Interviewer: The site on this Halocatena DUF192 domain-containing protein includes a tryptophan, set in a strand. Here are the target and the starting antibody Fv, numbered sequentially along each chain.

Target: MRIVHESGQVLARDVEVADRTSIFGQHPSVMGRRSIPEAYALAVRFDDQQPRTVRTPLVFMSLDVCWVCDGIVEAMTTLRPLVGHGSAVADTVLEFPAGTLDDNGVTTDDRIELRTPV

Starting antibody: VH: QVQLVQSGGEVKKPGASVKVSCKASGYTTTLRYVSWVRQAPGQGLEWMGWINAVYSETKYAQKVQGRVSMTIDTHTSTANMELRSLRSDDTAVYYCAKDNPYPQGGGYLAAISVWGQGTTVTVSS VL: DVVMTQSPLSLPVTLGQPASISCRSSQSLLYDDGTNLLSWFQQRPGQSPRRLIYKASKRQSGVPDRFSGSGSGTDFTLKISRVEAEDVGVYYCMQNYQAPHTFGGGTKVEIK

Predicted starting complex, target first:
């Protein structure tokens, strides 16, 4: 699975898909880590559009976070290690290594697609 | 790209009301946060207020408090602003603007990202 | 309310030369996460405003790299490294640190 921006740029090639976060507001796959690979993303997918809070407990690096509704960027930010938190309405939350969004010129209202291999 | 398309210009007499509509079109999320900004002829930008449909919250500038109402129909992605008891100094171009949520703000400290084309409202005798 | 003060109010510039616009806020716009909640807008003659810069220094997609924003806390600057004819218009800063969101008085950029 890949995450592709409307410009055609690939934001991530190693996408882990989850359907929930823990009670601590983060998925375990990014907890306890000081880095994540440049091509990695976590995609947390939900059945509906509701406010989704992301926190960085035991996350020892900055994360780029993107809140997505119907494939459109609703909000985005970079969360600080350990004490970061952010919230916006989303049906999908994407988490990337810090810098991924800026380096690829991603901004709010852009289209992003989770593309499965054919 | 998201576009905000506003209703056409209007000429009103003092004491009347005006309703300006603003519809999101193109590829966009549901319209949830809108600011309204006006600009009198030859003047700068003046924020009138905003609406947050996620928490059913409105805030109006003191100058228009009590005379203004703002709504969003999230199903049609249409925002409306009504300004009542019009005065000659309400003559301006009225803009709707899509706010962006600021996720780390503990709330919706939105930044304006996209502007409508503007609606000219002229209040004259 | 947060008061936003821009200078200069009028800025005649020669084509190809740099331009610099100052914006000062009556209180810090630096949020707890290290982000400055300040935006810059351009309004060309006869057009609606458009966003150039957000978070004090982040360039909006499609804005030429000759535009840059800097500053922190209460003092912010918009720079145009080489002014082009299409840069004529009025430039506004806006704070989104708290409601009501407030604008600077504007800076009119003209070619002399």
């Amino acid at each position: 699975m890949r995450i592709v921006h409307e410009s055609g740029q690939v934001l991530a090639r190693d996408v882990e898909v989850a359907d929930r976060t823990s009670i601590f507001g983060q998925h375990p796959s990014v907890m306890g880590r000081r880095s994540i690979p440049e091509a990695y993303a976590l995609a947390v997918r939900f059945d509906d559009q509701q406010p989704r809070t992301v926190r960085t407990p035991l996350v020892f690096m900055s994360l780029d976070v993107c809140w997505v509704c119907d494939g459109i960027v609703e909000a985005m930010t970079t969360l600080r290690p350990l004490v970061g938190h952010g919230s916006a309405v989303a049906d999908t939350v994407l988490e990337f290594p810090a810098g991924t969004l800026d380096d690829n010129g991603v901004t709010t209202d852009d289209r992003i697609e989770l593309r499965t291999p054919v | 790209q998201v576009q905000l398309v506003q209703s056409g210009g209007e000429v009103k007499k003092p004491g009347a009301s005006v309703k300006v509509s603003c519809k999101a079109s193109g590829y966009t999320t549901t319209l949830r946060y809108v600011s309204w900004v006006r600009q009198a002829p030859g003047q700068g930008l003046e924020w009138m207020g905003w609406i947050n449909a996620v928490y059913s919250e409105t805030k109006y500038a003191q100058k228009v408090q009590g005379r203004v109402s703002m709504t969003i129909d999230t199903h049609t992605s249409t925002a409306n602003m009504e300004l009542r008891s019009l005065r000659s100094d309400d003559t301006a171009v009225y803009y709707c603007a899509k706010d962006n949520p600021y996720p780390q703000g503990g709330g919706y400290l939105a930044a304006i990202s996209v502007w409508g084309q503007g609606t000219t409202v002229t209040v004259s005798s | 309310d947060v008061v936003m003060t821009q200078s200069p109010l009028s800025l005649p510039v020669t084509l190809g030369q740099p331009a610099s616009i100052s914006c000062r806020s009556s209180q810090s716009l630096l949020y707890d996460d290290g982000t400055n909640l300040l935006s810059w807008f351009q309004q060309r003659p006869g057009q609606s405003p458009r966003r150039l810069i957000y978070k004090a220094s982040k360039r909006q997609s499609g804005v030429p790299d000759r535009f840059s924003g800097s500053g922190s806390g209460t003092d912010f600057t918009l720079k145009i490294s080489r002014v082009e004819a299409e840069d004529v218009g009025v430039y506004y800063c806006m704070q989104n640190y708290q409601a009501p969101h407030t604008f600077g008085g504007g800076t009119k950029v003209e070619i002399k």

Designer: Every structure and outcome here is a prediction, with no measured affinity behind it.

Interviewer: With heavy-chain Gln104Val, is the complex more or less stable?

Designer: About equally stable, as modelled. Gln104 hydrogen-bonds to target Thr77 and the Thr78 backbone and touches Leu79. Valine only rests against Thr77, so those bonds seem dispensable. Glutamine stays.

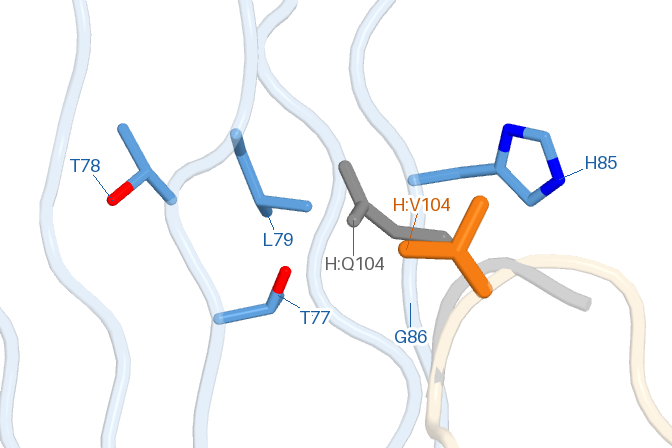
Heavy-chain Gln104Val near Thr77, Thr78 and Leu79, with the old side chain gray, the new one orange and target residues blue. Throughout, dashed lines are the polar contacts of just the one model drawn; some don't hold up in repeat predictions, and the text doesn't count them.

Interviewer: If we make heavy-chain Tyr27His, Lys98Arg and Pro103Asn with light-chain Lys55Phe, do we lose affinity?

Designer: Yes, predicted affinity falls sharply. In the starting design, Tyr27 lies against target Arg111, Lys98 pairs with Asp109, Pro103 nestles against Trp67, and Lys55 grazes Met76. The variant has no reliable placement, so no single mutation can be blamed.

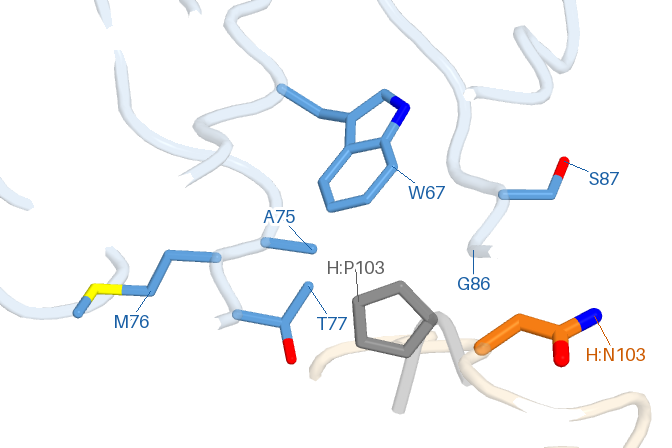
Heavy-chain Pro103Asn near target Trp67, Ala75, Thr77 and Ser87.

Interviewer: How does heavy-chain Val54Met stack up against the best design so far?

Designer: Behind it on predicted binding. Valine touches target Val89, and methionine also reaches Pro51. Immobilizing a long, flexible side chain may cost more than that contact repays.

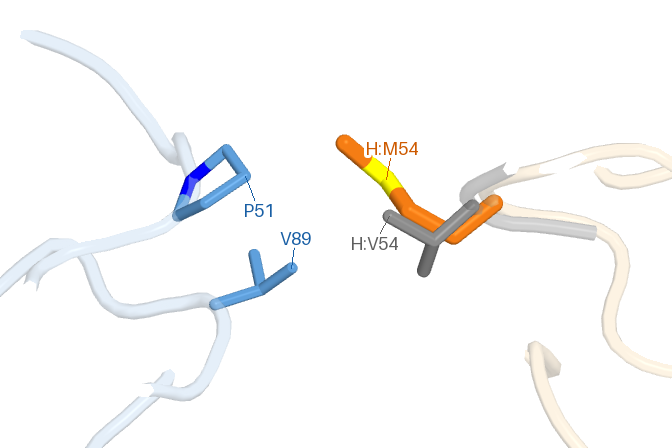
Heavy-chain Val54Met beside target Pro51 and Val89.

Interviewer: What do heavy-chain Tyr27Arg, Arg32Leu and Val54Leu with light-chain Asp33Gln do to stability?

Designer: The modelled complex is much less stable. Leucine cannot reproduce Arg32's hydrogen bond to target Gln49 or salt bridge with Glu74. But the side chains touching Arg111, Val89 and, faintly, Arg80 change too, and without a trustworthy pose the cause stays open.

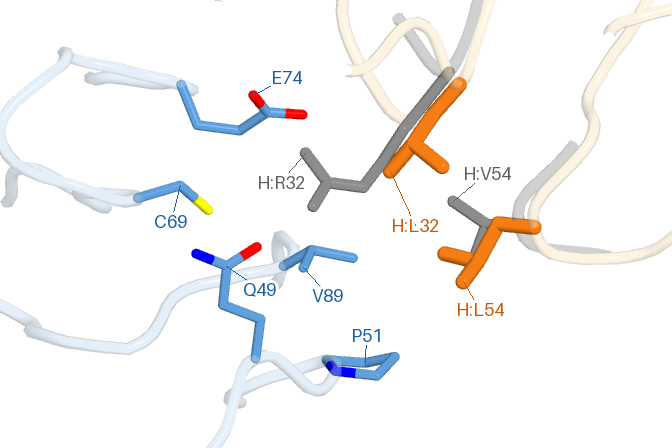
Heavy-chain Arg32Leu and Val54Leu, laid onto the earlier pose, near target Gln49, Glu74 and Val89.

Interviewer: Does heavy-chain Tyr33Ile cost affinity?

Designer: No, predicted affinity is kept. Tyrosine only brushes target Glu74 and isoleucine makes no lasting contact, so little seems at stake. Tyrosine stays.

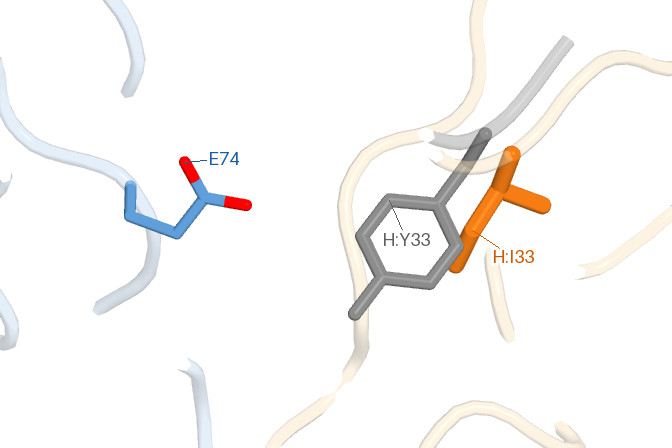
Heavy-chain Tyr33Ile near target Glu74.

Interviewer: Where does heavy-chain Asp99Val stand?

Designer: Ahead on predicted binding, making it the best design so far. Neither residue at this CDR-H3 position steadily touches the target. Elsewhere, light-chain Ser61 gains a hydrogen bond to target Asp110, while heavy-chain Gln104 loses its bond to Thr78. Removing a negative charge may help opposite a site bearing Glu74 and Asp109.

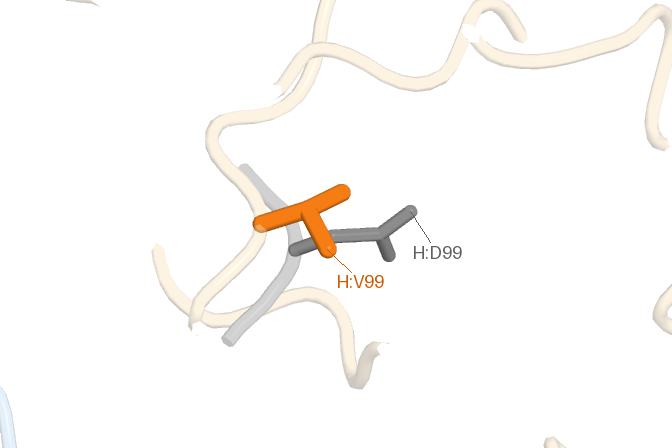
Heavy-chain Asp99Val, with no target residue close enough to draw.

Interviewer: Is the complex more or less stable with heavy-chain Arg32Phe added?

Designer: About equally stable in the prediction, so it isn't kept. Phenylalanine leans on target Gln49 and Val89 but gives up arginine's polar bonds. Other heavy-chain residues appear to compensate: Thr30 bonds to Gln49, Lys98 pairs with Glu74, and Val54 reaches Pro51.

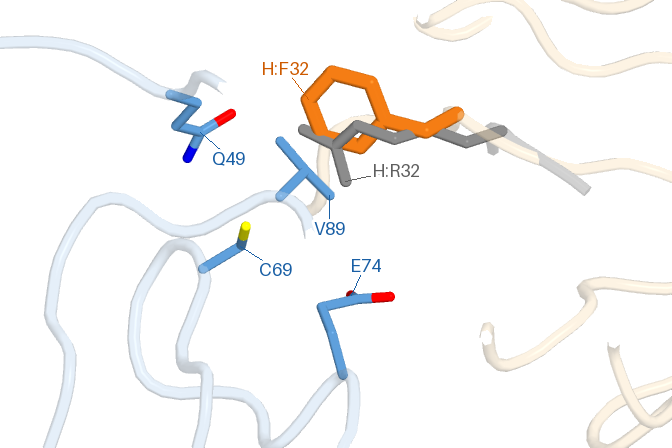
Heavy-chain Arg32Phe among target Gln49, Glu74 and Val89.

Interviewer: Do we lose affinity if heavy-chain Arg32Phe comes with Ser113Asn?

Designer: No, we gain predicted affinity, and both carry forward. Phe32 sits against target Val89. Ser113 already bonds to target Asp109, and asparagine's longer amide keeps that bond and adds one to the Thr108 backbone, as does light-chain Tyr54. Since Arg32Phe alone is neutral, Asn113 probably supplies the gain.

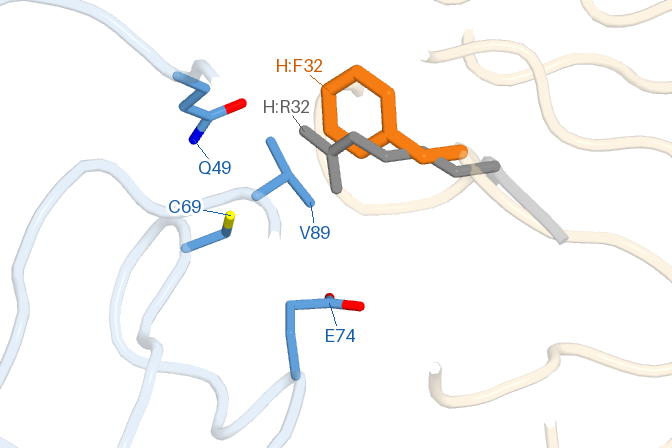
Heavy-chain Arg32Phe near target Glu74 and Val89.

Interviewer: How does heavy-chain Thr29Phe compare?

Designer: Far behind on predicted binding. Threonine in CDR-H1 now hydrogen-bonds to target Asp70, and the variant finds no convincing pose. Phenylalanine cannot make that bond, and its ring may be too bulky here.

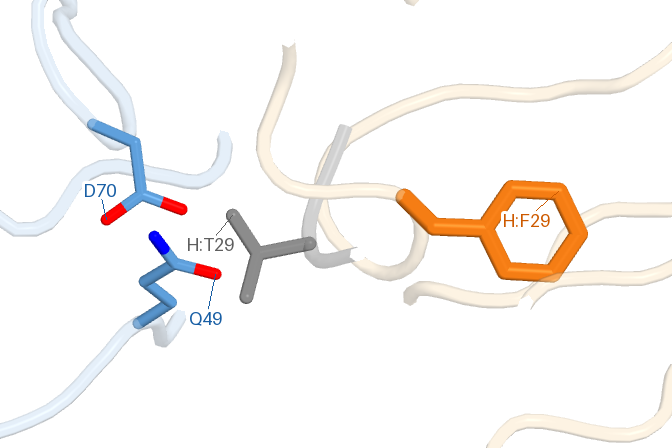
Heavy-chain Thr29Phe, laid onto the earlier pose, near target Gln49 and Asp70.

Interviewer: Is the complex more or less stable with heavy-chain Tyr27Arg and Thr29Pro plus light-chain Leu37Phe and Tyr97Phe?

Designer: More stable, as computed, and all four carry forward. Proline trades the Asp70 bond for a snug fit against target Cys69, Asp70 and Ile72. Where Tyr27 touches Ile72, arginine lies along target Arg111 and bonds to it through its own backbone, despite their like charges. Neither light-chain position makes steady contact, before or after. That points toward CDR-H1, though no mutation is isolated.

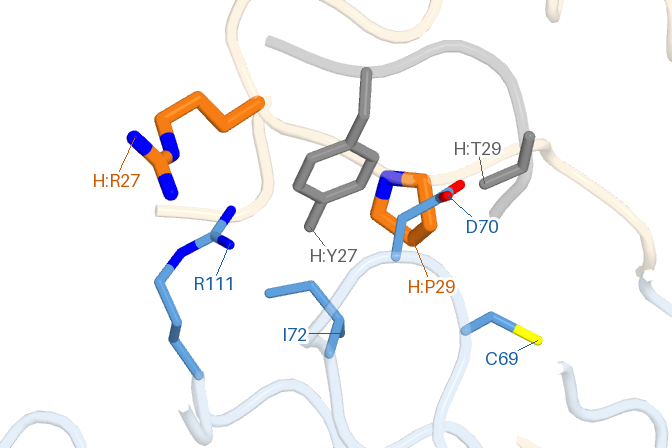
Heavy-chain Tyr27Arg and Thr29Pro, with the old binder laid onto the new pose, near target Cys69, Asp70, Ile72 and Arg111.

Interviewer: Does light-chain Gln60Leu cost affinity?

Designer: Yes, predicted affinity falls. Glutamine bonds to target Thr107 and the Thr108 backbone, whereas leucine merely skims Thr107. Light-chain Arg51, Tyr54 and Lys58 also lose bonds to this target loop, suggesting that the amide supports a polar network.

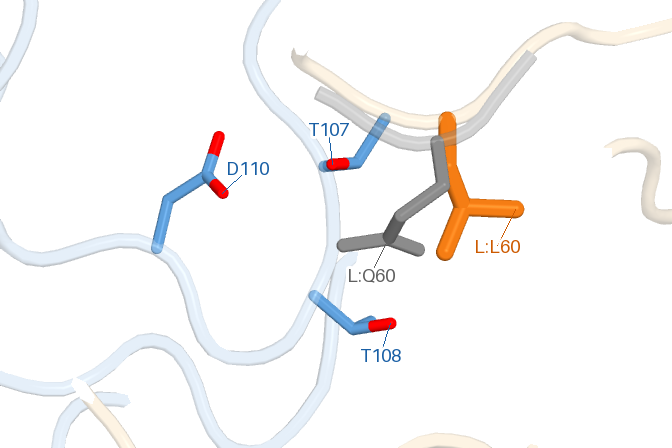
Light-chain Gln60Leu beside target Thr107, Thr108 and Asp110.

Interviewer: How does heavy-chain Tyr33Gln stack up?

Designer: Roughly level on predicted binding, so tyrosine stays. Its faint contacts with target Glu74 and Val89 disappear. As with isoleucine, the position seems peripheral.

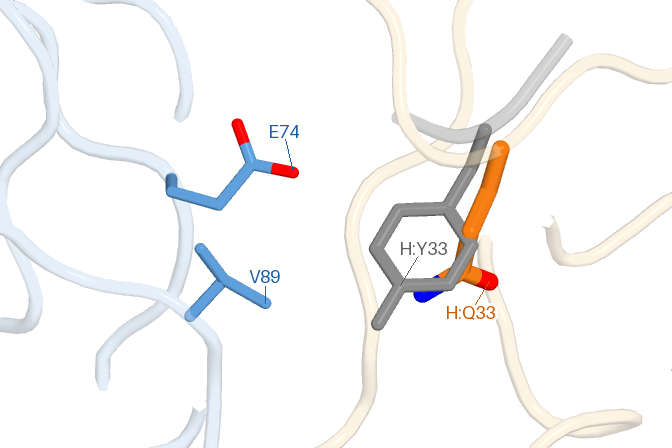
Heavy-chain Tyr33Gln near target Glu74 and Val89.

Interviewer: What happens to stability with heavy-chain Pro29Thr, Phe32Arg, Asn52Asp and Tyr102Phe?

Designer: The modelled complex is much less stable. Thr29 and Arg32 both engage target Glu74, but heavy-chain Lys98 loses its salt bridge there and Arg27 its backbone bond to Arg111. Position 52 stays out of contact, and 102 still just grazes Thr77. The reversions may shift CDR-H1 unfavorably, though the added negative charge could also matter.

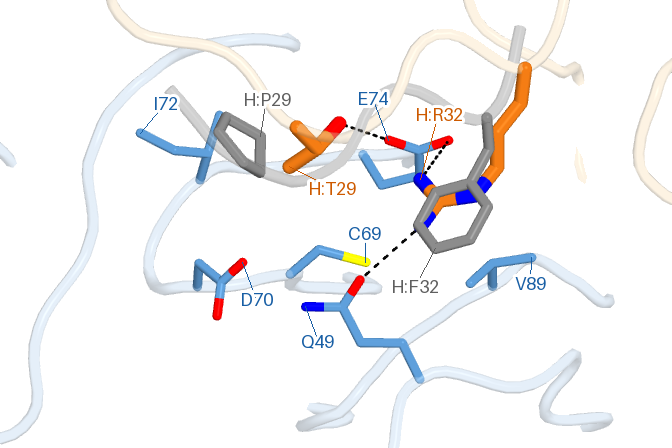
Heavy-chain Pro29Thr and Phe32Arg near target Gln49, Ile72, Glu74 and Val89.

Interviewer: Do we lose affinity with heavy-chain Arg27Asp and Val99Asn?

Designer: Yes, predicted affinity drops steeply. Aspartate might seem a natural partner for target Arg111, yet hardly reaches it, and heavy-chain Pro29 comes away from Cys69 and Ile72. Asn99 loses valine's slight touch on Glu74. Reach may matter more than charge at 27, but either mutation could be responsible.

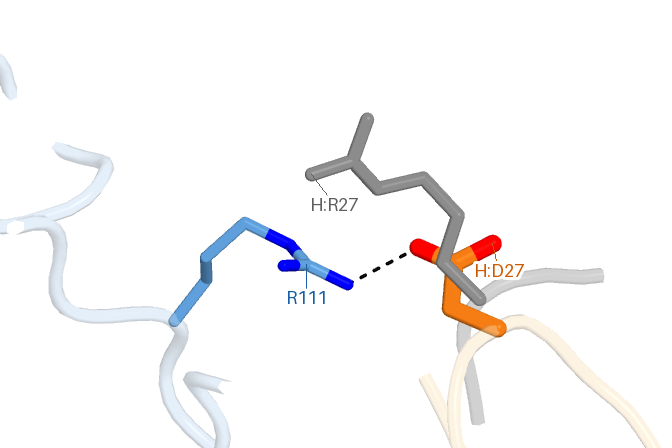
Heavy-chain Arg27Asp beside target Arg111.

Interviewer: Where does heavy-chain Tyr55Val stand?

Designer: Roughly level in predicted binding, and it isn't kept. Valine gives up only a glancing contact with target Pro51, which apparently adds little.

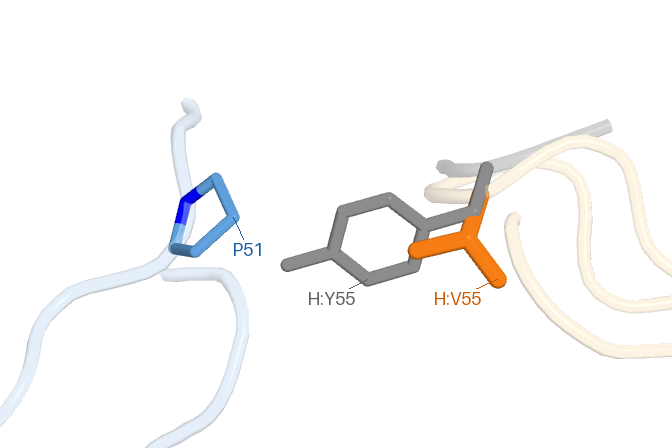
Heavy-chain Tyr55Val near target Pro51.

Interviewer: Is the complex more or less stable with heavy-chain Pro103His and light-chain Ser61Met?

Designer: Much less stable, as predicted. Proline fits against target Trp67, Ala75, Thr77 and Gly86 and shares a backbone hydrogen bond with Ser87. Histidine only brushes Gly86 and Ser87, and neighboring Pro101 loses its packing. Methionine swaps serine's bonds to target Gly105, Thr107 and Asp110 for contact with His5. Both losses plausibly contribute.

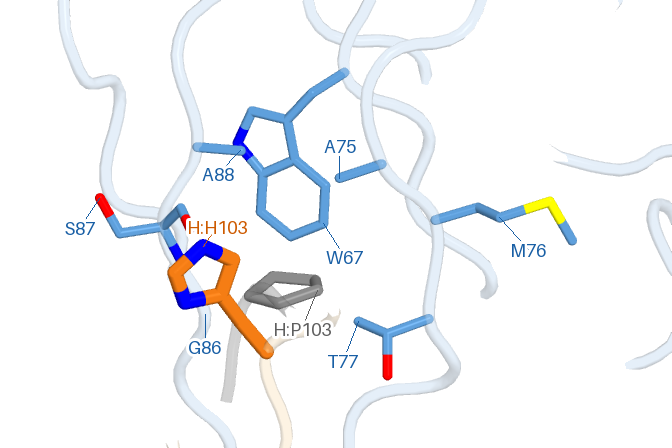
Heavy-chain Pro103His near target Trp67, Gly86 and Ser87.

Interviewer: Which design is best overall?

Designer: The one with heavy-chain Tyr27Arg, Thr29Pro, Arg32Phe, Asp99Val and Ser113Asn plus light-chain Leu37Phe and Tyr97Phe. Its predicted binding is far better than the start's, with a confidently modelled interface.

Its sequence: VH: QVQLVQSGGEVKKPGASVKVSCKASGRTPTLFYVSWVRQAPGQGLEWMGWINAVYSETKYAQKVQGRVSMTIDTHTSTANMELRSLRSDDTAVYYCAKVNPYPQGGGYLAAINVWGQGTTVTVSS VL: DVVMTQSPLSLPVTLGQPASISCRSSQSLLYDDGTNFLSWFQQRPGQSPRRLIYKASKRQSGVPDRFSGSGSGTDFTLKISRVEAEDVGVYYCMQNFQAPHTFGGGTKVEIK

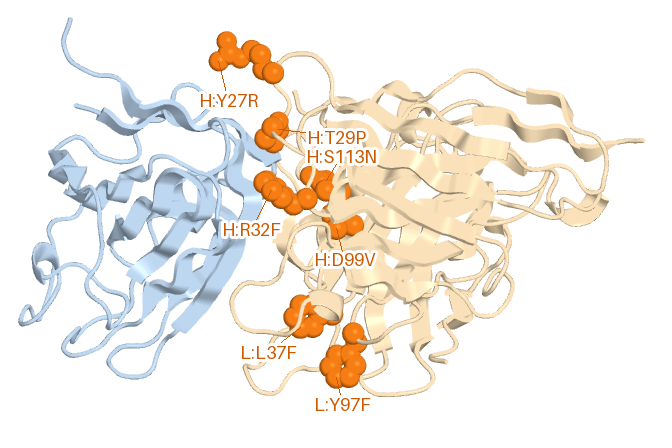
The whole final complex, with the target pale blue, the binder pale orange and side chains that differ from the start as orange spheres.

Interviewer: What does this target want from a binder?

Designer: The predictions favor compact packing along its strands: heavy-chain Pro103 against Trp67, Pro29 against Cys69 and Ile72, and Val54, with Phe32, against Val89. They favor heavy-chain Lys98 bridging Glu74 and Asp109, a long side chain at 27 beside Arg111, and valine over aspartate at 99. The target's Gly105 to Asp110 stretch suits hydrogen-bonding partners, notably heavy-chain Asn113 and light-chain Gln60 and Ser61.

Heavy-chain 33, 55 and 104 tolerate the substitutions tried. The predictions argue against phenylalanine at heavy-chain 29, methionine at 54 and leucine at light-chain 60. They also discourage replacing heavy-chain Pro103 or light-chain Ser61, though that evidence comes only from combined mutations.